# Reading a Nanobody Interface, Mutation by Mutation

Target, a MoaD/ThiS family protein from Betaproteobacteria: MSVVHINLPVPLRKLAKGATSIECQANTVLDALLKLDEIDASISARLLEDDRSALKRYINVYVDGKHISKTGGLQTTLANSSKLEIVTAFAGG

Starting binder, a nanobody: QVQLVESGGGLVQAGGSLRLSCTASGYGFIIPMMAWYRQAPGKERELVAAIVGYSIKLYADSVKGRFTISRDNTKNTVSLQMDSLKPEDTAVYYCNAEARDIETGTIEEFWGQGTQVTVSS

Predicted complex (target, then binder):
């Protein structure tokens, strides 16, 4: 199990008591995102499609500066001290 | 029914370290979350750090990288290791717990009395 750091986007911080950073143990990006439900059960549903197979359309995730679409998507493997950044994108013009 | 007892506050010079400790006691509760909040004069109480279960740690932006929260797996004792302290960390620090009553399943919130941390320049 790797110790990873998750930087929360502004819309999620209220659900995490105002925290901007989460530290947890996780092996993959999906594992990390699902662990956020231990903080508030609604969190992963805001990030993932209902079947947990993909991110919601407005959600982007980076690991150590790389978008996970380039590293294996939700199955991207995490190393100790990996930094996940969750970014909500505005889907406007 | 849950009592929170804090210790470890005090006066320290900037750049120094302190370790706060808080033990939760009482019968009939499971404690899924423990946290530290702080309140400086003239400011609102703010989250410093929280631990959910025993391993998921939440940090405020202002303390990230300097403070470490931890919890004893066999005791309801939470600690806050505070390194690289700054004068702006001066505040009363409060232990907080969300506790689930085993009988009713209801979540109740409990607070300690607070411990003063003063960081001099």
């Amino acid at each position: 199990m790797s110790v990873v750091h998750i930087n929360l986007p502004v819309p999620l911080r209220k659900l995490a008591k105002g925290a901007t950073s989460i530290e947890c143990q996780a092996n993959t990006v999906l594992d990390a995102l699902l662990k956020l439900d231990e903080i508030d059960a609604s969190i992963s549903a805001r990030l993932l499609e209902d079947d947990r197979s993909a991110l919601k359309r407005y959600i982007n995730v980076y690991v150590d500066g790389k978008h996970i679409s380039k590293t294996g998507g939700l199955q991207t493997t995490l190393a100790n001290s990996s930094k996940l950044e969750i970014v909500t994108a505005f889907a406007g013009g | 029914q849950v009592q929170l007892v804090e210790s470890g506050g005090g006066l320290v010079q900037a750049g120094g370290s302190l370790r706060l400790s808080c033990t939760a006691s009482g019968y009939g509760f499971i404690i899924p979350m423990m946290a530290w909040y702080r309140q400086a004069p003239g400011k609102e109480r703010e989250l410093v750090a929280a631990i959910v279960g025993y391993s998921i740690k939440l940090y405020a932006d202002s303390v990230k990288g300097r403070f470490t929260i931890s919890r004893d797996n066999t005791k309801n004792t939470v600690s806050l290791q505070m390194d690289s302290l700054k004068p702006e960390d001066t505040a009363v620090y409060y232990c907080n717990a969300e506790a689930r009553d085993i009988e009713t399943g209801t979540i109740e919130e409990f607070w300690g009395q607070g411990t003063q941390v003063t960081v001099s320049s």

Structures and outcomes alike are computed: a structure prediction model's view of the interface stands in for binding, and nothing here was measured in the lab.

## Tyr59→Thr

Does the binder bind the target better with Tyr59→Thr? Here the reference is the starting binder, whose residues are numbered sequentially along the chain.

Prediction: No, worse. The reference stays as it was. Tyr59 sits in CDR2, where its backbone hydrogen-bonds with the backbone of the target's Thr20 and Ser21. Thr59 keeps both bonds, so the listed contacts don't explain the loss. One inference is that the large aromatic side chain matters in its own right, and threonine is small and has no ring.

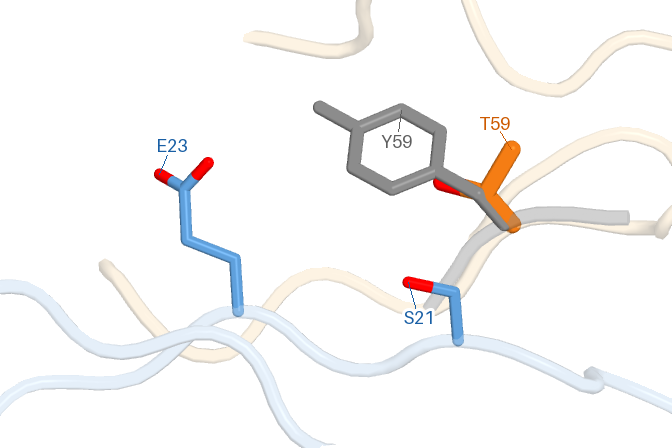
Close-up of Tyr59→Thr, with the old side chain in gray, the new one in orange and the target's Ser21 and Glu23 in blue. Only one of the repeated predictions is pictured each time, with dashes for its possible hydrogen bonds; the description keeps to bonds found in a majority of the models.

## Val52→Trp + Ser55→Phe + Leu58→Glu

True or false: Val52→Trp + Ser55→Phe + Leu58→Glu would cost the binder some of its binding to the target.

Prediction: True, and the loss is large. The reference is unchanged. All three positions are in CDR2. In the reference, Val52 packs against the target's Glu38, Ser55 only grazes Glu23 and Cys24, and Leu58 nestles among Ala16, Ala19, Ile22 and Ile39. The mutant has no reliably predicted placement, so its own contacts can't be read. A charged glutamate probably suits that greasy pocket around residue 58 poorly, but with three mutations made together, none can be blamed alone.

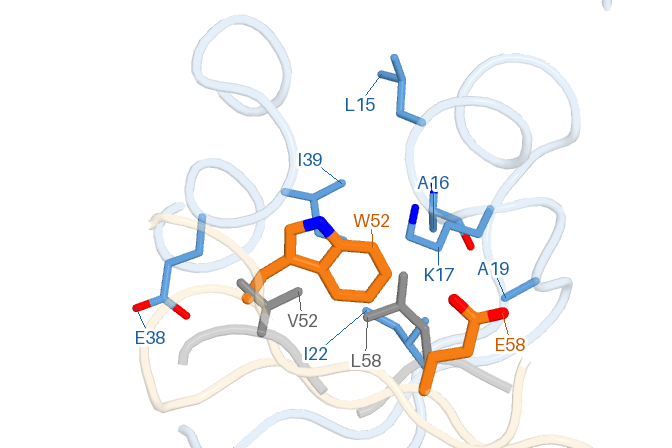
Close-up of Leu58→Glu and Val52→Trp, with the target's Leu15, Ala16, Lys17, Ala19, Ile22, Glu38 and Ile39.

## Ser55→Gly

If you tried Ser55→Gly in the binder, what outcome for binding would you anticipate?

Prediction: Essentially no change, so the reference is kept. Ser55 makes only slight contact with the target's Glu23 and Cys24, and Gly55 does the same. Nearby, the binder's Ile56 picks up packing against the target's Lys35. The likely reason for the flat result is that the small serine side chain was contributing little that glycine could lose.

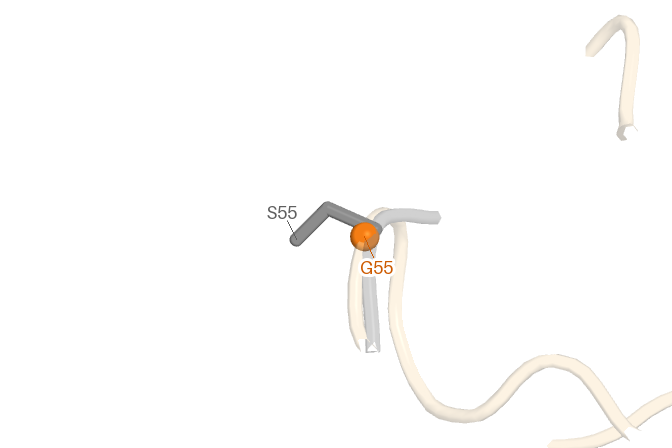
Close-up of Ser55→Gly, where no target residue lies close enough to be drawn.

## Lys57→Asn

Is the Lys57→Asn variant a stronger binder?

Prediction: No, it's a much weaker binder, and the reference stands. Lys57, in CDR2, does several jobs against one target residue, Glu23: its backbone pairs with Glu23's backbone, it packs against that residue, and its positive charge forms a salt bridge with the negative one. The mutant's pose is too uncertain to show what replaces these contacts. Asparagine is uncharged, so a likely reason is that it cannot restore the salt bridge.

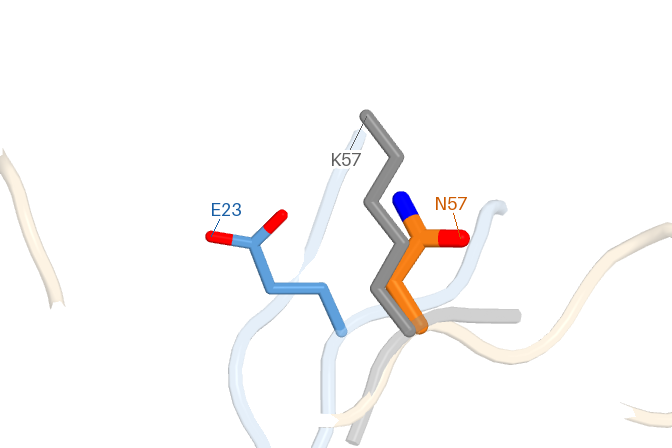
Close-up of Lys57→Asn, with the target's Glu23.

## Lys57→Tyr

Predict the direction in which Lys57→Tyr shifts affinity for the target.

Prediction: Downward; affinity likely drops, and by a lot. The reference still has Lys57, with its backbone pairing, packing and salt bridge to the target's Glu23. Tyrosine brings a large aromatic ring but no positive charge, and again the model settles on no trustworthy pose. The inference is that extra bulk does not make up for the missing charge beside Glu23.

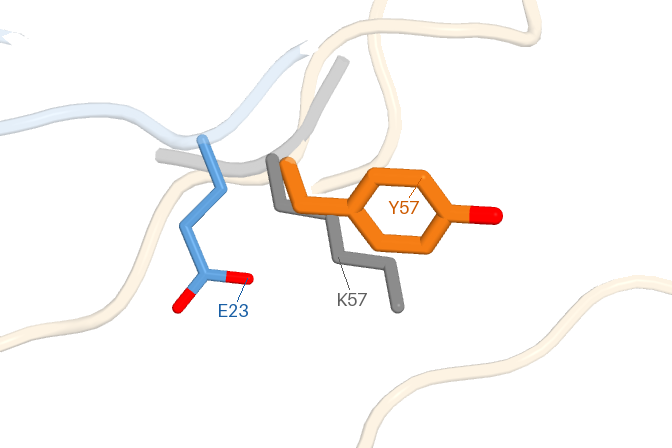
Close-up of Lys57→Tyr, with the target's Glu23.

## Ser55→Glu

Does the binder bind the target better with Ser55→Glu?

Prediction: Yes, better. This mutant becomes the new reference. Where Ser55 had only a light touch on the target's Glu23 and Cys24, Glu55 forms a salt bridge with the target's Lys35. It also lies close to Glu38, a like charge that should count against it. The binder's Ile56 gains packing on Lys35 as well. The gain probably comes from the attraction between Glu55 and Lys35 outweighing the repulsion from Glu38.

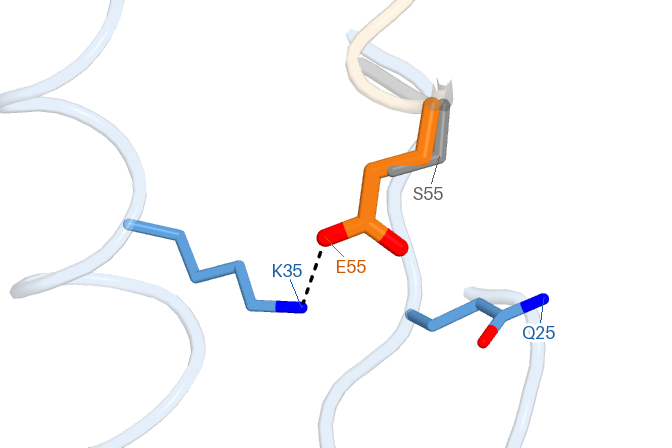
Close-up of Ser55→Glu, with the target's Gln25 and Lys35.

## Glu55→Arg

True or false: Glu55→Arg would cost the binder some of its binding to the target.

Prediction: True, binding is lost, and Glu55 stays in the reference. Arg55 finds a new partner, hydrogen-bonding to the target's Gln25 and packing on it. In exchange, the salt bridge with Lys35 disappears, since both residues are now positive, and the binder's Val52 no longer packs on the target's Glu38. The likely explanation is that the Gln25 contacts don't repay those two losses together.

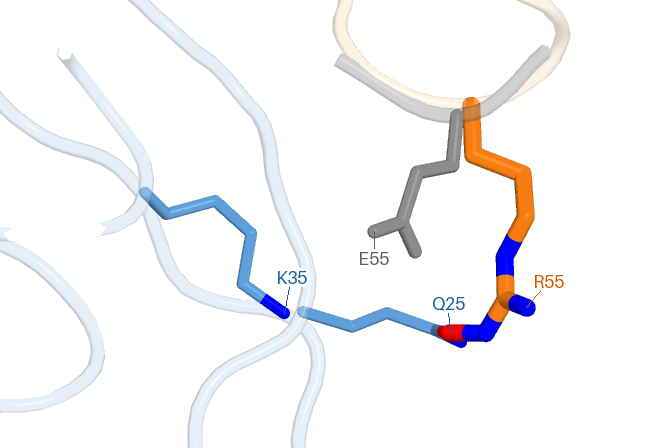
Close-up of Glu55→Arg, with the target's Gln25 and Lys35.

## Glu55→Gln + Leu58→Ser + Glu98→Asn

If you tried Glu55→Gln + Leu58→Ser + Glu98→Asn in the binder, what outcome for binding would you anticipate?

Prediction: A steep decline, with no change to the reference. Before mutation, Glu55 bridges to the target's Lys35, Leu58 packs among Ala16, Ala19, Ile22 and Ile39, and Glu98, in CDR3, forms a salt bridge with Lys17. The model can't place the mutant with confidence. The mutations remove two negative charges and swap a greasy side chain for a small polar one. Any of these changes could plausibly hurt, but this mutant can't separate them.

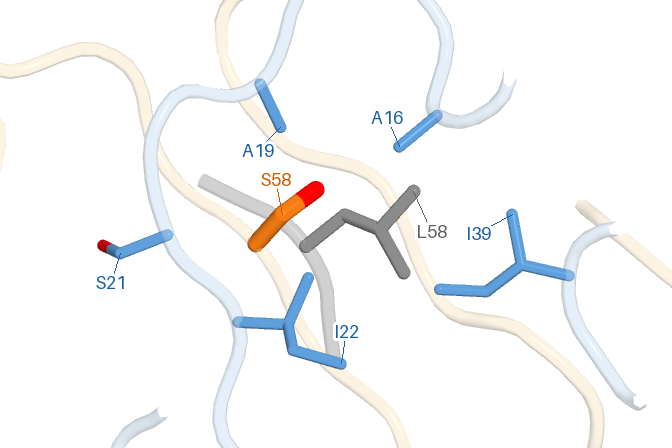
Close-up of Leu58→Ser, with the target's Ala16, Ala19, Ser21, Ile22 and Ile39.

## Leu58→Met + Thr106→Arg + Glu109→Asn

Is the Leu58→Met + Thr106→Arg + Glu109→Asn variant a stronger binder?

Prediction: Yes, stronger, and it becomes the reference. Met58 packs on the same four target residues as Leu58 did: Ala16, Ala19, Ile22 and Ile39. Positions 106 and 109, both in CDR3, have no steady contact with the target before or after. Elsewhere, the binder's Glu55 gains packing on the target's Gln25. These contacts don't show which mutation brings the improvement, so the credit stays shared. What can be said is that methionine, another flexible greasy side chain, is compatible with the pocket.

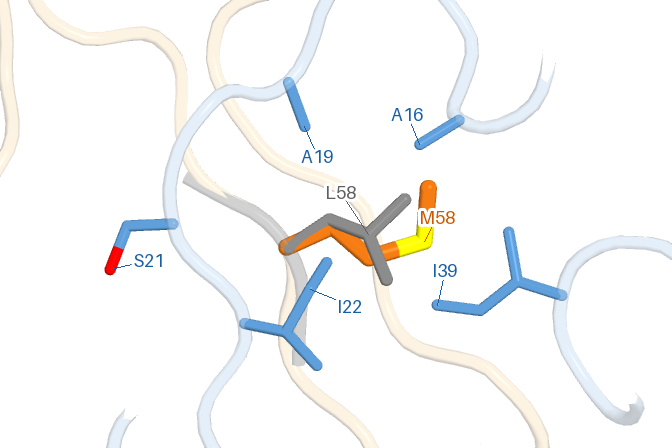
Close-up of Leu58→Met, with the target's Ala16, Ala19, Ser21, Ile22 and Ile39.

## Ile56→Pro + Lys57→Arg + Tyr59→Phe

Predict the direction in which Ile56→Pro + Lys57→Arg + Tyr59→Phe shifts affinity for the target.

Prediction: Sharply downward; affinity likely drops, and the reference holds. In it, Ile56 packs on the target's Glu38 and Ile39, Lys57 pairs with Glu23, and Tyr59 bonds through its backbone to Thr20 and Ser21. None of this can be traced in the mutant, whose pose is unreliable. Arginine keeps the positive charge and phenylalanine keeps a ring, so rigid proline is one suspect, though the combination doesn't prove it.

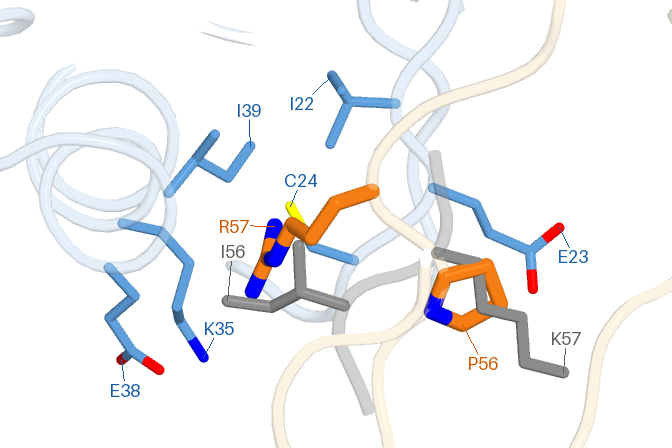
Close-up of Lys57→Arg and Ile56→Pro, laid onto the earlier design's pose, with the target's Ile22, Glu23, Cys24, Lys35, Glu38 and Ile39.

## Glu55→Asp

Does the binder bind the target better with Glu55→Asp?

Prediction: No, about the same, so the reference keeps Glu55. There, the Glu55 side chain hydrogen-bonds to the backbone of the target's Gln25, packs on that residue and bridges to Lys35. The shorter Asp55 drops to slight contact with Glu23, Cys24 and Lys35. Such a loss of contacts might be expected to cost more. Perhaps keeping a negative charge near Lys35 softens the effect.

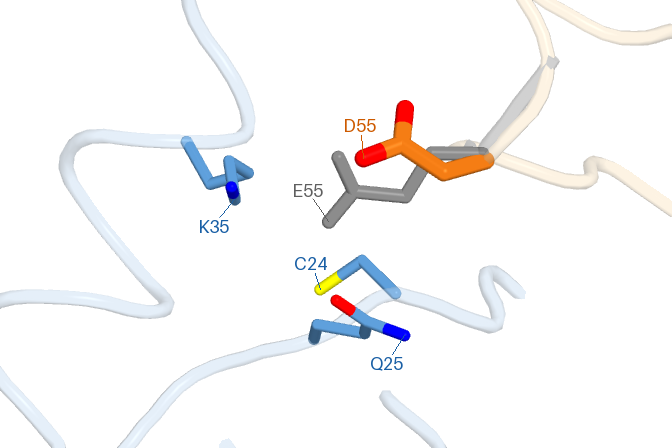
Close-up of Glu55→Asp, with the target's Cys24, Gln25 and Lys35.

## Met58→Ile

True or false: Met58→Ile would cost the binder some of its binding to the target.

Prediction: True, and much binding is lost; Met58 remains in the reference. Ile58 still packs on the target's Ala16 and Ile22 but gives up Ala19 and Ile39. The disturbance spreads: the binder's Leu47 leaves Ala19, Glu55 loses its hydrogen bond to Gln25's backbone, and Tyr59 loses its backbone bond with Thr20. New hydrogen bonds from Asp61 to Thr20 and from Lys64 to Ser21 don't compensate. Isoleucine is just as greasy, so the likely problem is its shape, which is branched close to the backbone.

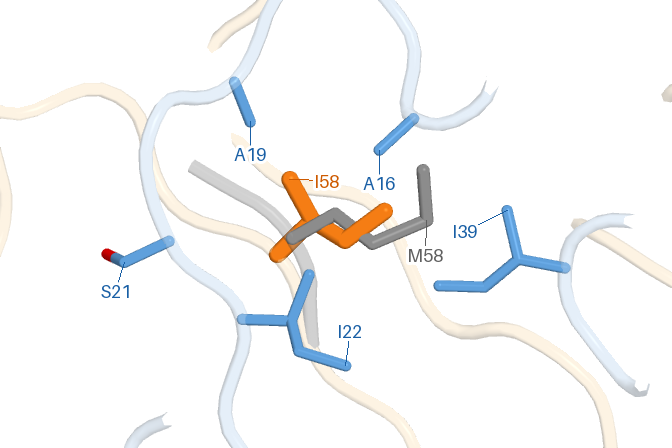
Close-up of Met58→Ile, with the target's Ala16, Ala19, Ser21, Ile22 and Ile39.

## Val52→Ile + Glu55→Lys + Ile56→Leu

If you tried Val52→Ile + Glu55→Lys + Ile56→Leu in the binder, what outcome for binding would you anticipate?

Prediction: Essentially no change, and the mutant is not carried forward. Ile52 packs on the target's Glu38 and Ile39, just as Val52 did. Lys55 still packs on Gln25 but loses the salt bridge with Lys35 and the bond to Gln25's backbone. Leu56 keeps Glu38 and Ile39 and adds Ile22 and Cys24. Perhaps the wider greasy packing at 56 offsets what is lost at 55, though the three were not tested apart.

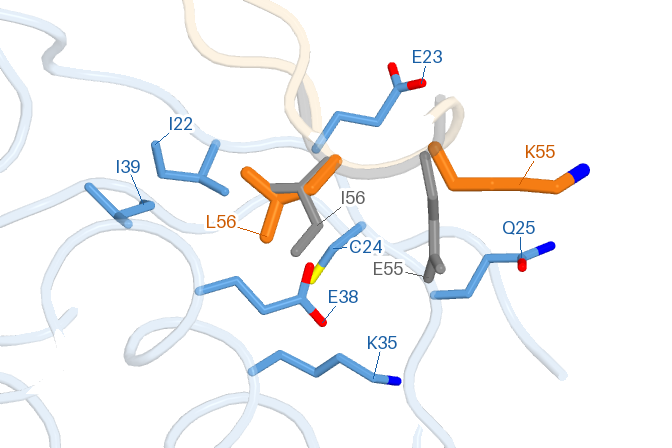
Close-up of Ile56→Leu and Glu55→Lys, with the target's Ile22, Glu23, Cys24, Gln25, Lys35, Glu38 and Ile39.

## Val52→His + Ile56→Asn + Lys57→Ser

Is the Val52→His + Ile56→Asn + Lys57→Ser variant a stronger binder?

Prediction: No, it's a far weaker binder, and the reference stays put. Val52 and Ile56 both pack on the target's Glu38 and Ile39, while Lys57 holds Glu23 by charge, packing and backbone pairing. The mutant yields no dependable pose. It replaces two greasy side chains with polar ones and removes the lysine's charge, a combination that likely weakens both kinds of contact. How much each mutation contributes is unknown.

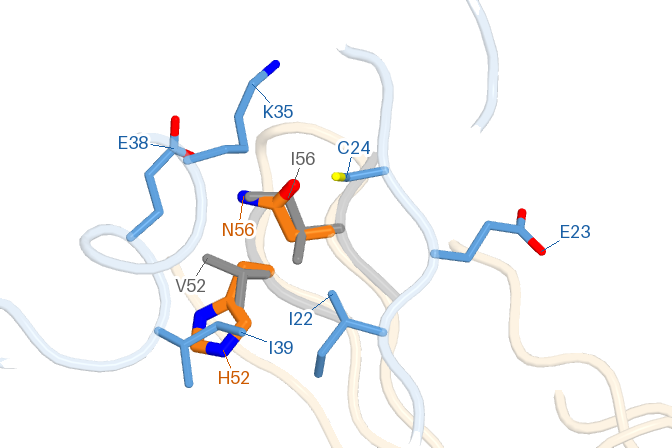
Close-up of Ile56→Asn and Val52→His, laid onto the earlier design's pose, with the target's Ile22, Glu23, Cys24, Lys35, Glu38 and Ile39.

## Tyr59→Val

Predict the direction in which Tyr59→Val shifts affinity for the target.

Prediction: Downward; affinity likely drops, by a large margin. Tyr59 stays in the reference. Val59 keeps the backbone hydrogen bonds with the target's Thr20 and Ser21, and the binder's Met58 even gains packing on Lys17. The contacts therefore don't account for the drop. As with threonine at this position, the missing aromatic ring is a reasonable suspect.

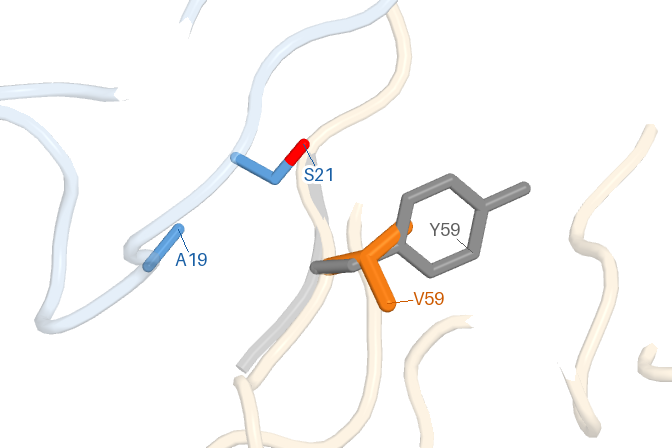
Close-up of Tyr59→Val, with the target's Ala19 and Ser21.

## Val52→Ile + Lys57→His + Tyr59→Trp

Does the binder bind the target better with Val52→Ile + Lys57→His + Tyr59→Trp?

Prediction: No, much worse, so the reference is retained. Ile52 packs on the target's Ile39 but no longer on Glu38. His57 keeps the backbone pairing with Glu23 yet loses the packing and the salt bridge. Trp59 keeps its backbone bonds to Thr20 and Ser21 and adds packing on Glu23. The binder's Glu55, not itself mutated, loses its packing on Gln25 and its bond to that residue's backbone. The lost salt bridge at 57 is a likely contributor, but the mutations came together.

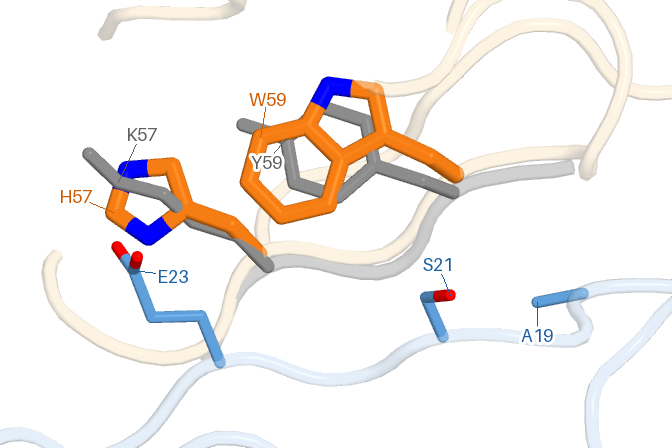
Close-up of Tyr59→Trp and Lys57→His, with the target's Ala19, Ser21 and Glu23.

## Ile56→Trp

True or false: Ile56→Trp would cost the binder some of its binding to the target.

Prediction: True, and the cost is large; the reference keeps Ile56. That residue packs on the target's Glu38 and Ile39. With tryptophan, the model finds no pose it can trust. Tryptophan is far bulkier than isoleucine, so the probable reason is that the space here doesn't accommodate it.

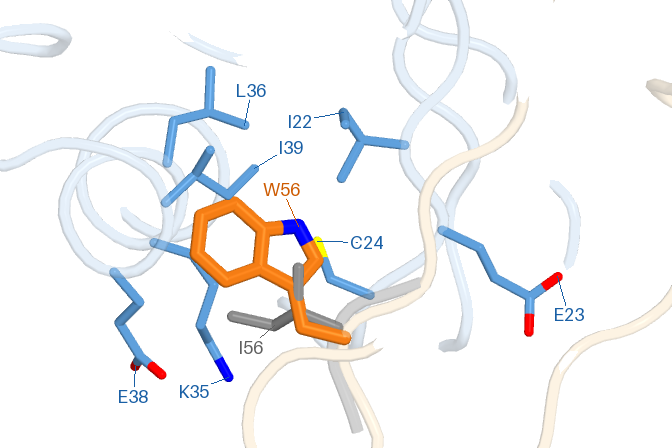
Close-up of Ile56→Trp, laid onto the earlier design's pose, with the target's Ile22, Glu23, Cys24, Lys35, Leu36, Glu38 and Ile39.

## The Best Design

The best design is the last reference: the starting binder with Ser55→Glu + Leu58→Met + Thr106→Arg + Glu109→Asn. It is predicted to bind far better than the start, with a confidently modelled interface.

Final binder: QVQLVESGGGLVQAGGSLRLSCTASGYGFIIPMMAWYRQAPGKERELVAAIVGYEIKMYADSVKGRFTISRDNTKNTVSLQMDSLKPEDTAVYYCNAEARDIETGRIENFWGQGTQVTVSS

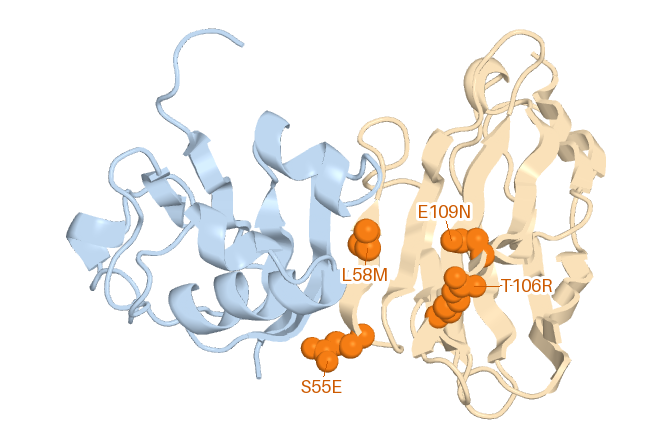
The whole final complex, with the target in pale blue, the binder in pale orange and the side chains that differ from the start as orange spheres.

## What This Target Wants from a Binder

The predictions favor a CDR2 that lies along the target's Thr20 to Gln25 stretch and reaches Lys35, Glu38 and Ile39.

At 57, they favor lysine, which answers the target's Glu23. Asparagine and tyrosine each fail alone; arginine, serine and histidine appear only in failed combinations, so arginine in particular remains unsettled.

At 58, they favor a flexible greasy side chain, leucine or methionine, against Ala16, Ala19, Ile22 and Ile39. Isoleucine fails alone, and glutamate and serine sit in combinations that fail.

At 59, they favor tyrosine. Threonine and valine do worse despite keeping the backbone bonds, while phenylalanine and tryptophan were tried only alongside other mutations.

At 56, isoleucine looks suitable and leucine is tolerated in one combination, but tryptophan is best avoided. At 52, valine serves well; isoleucine appears in one neutral and one failed combination, so it stays open.

At 55, glutamate improves on serine and aspartate does about as well, whereas arginine is worse. Lysine is neutral in company, so a negative charge is favored here but not strictly required.

Glu98 pairs with the target's Lys17 and seems worth keeping, though it was never tested alone. The benefit of Arg106 and Asn109 is likewise unresolved.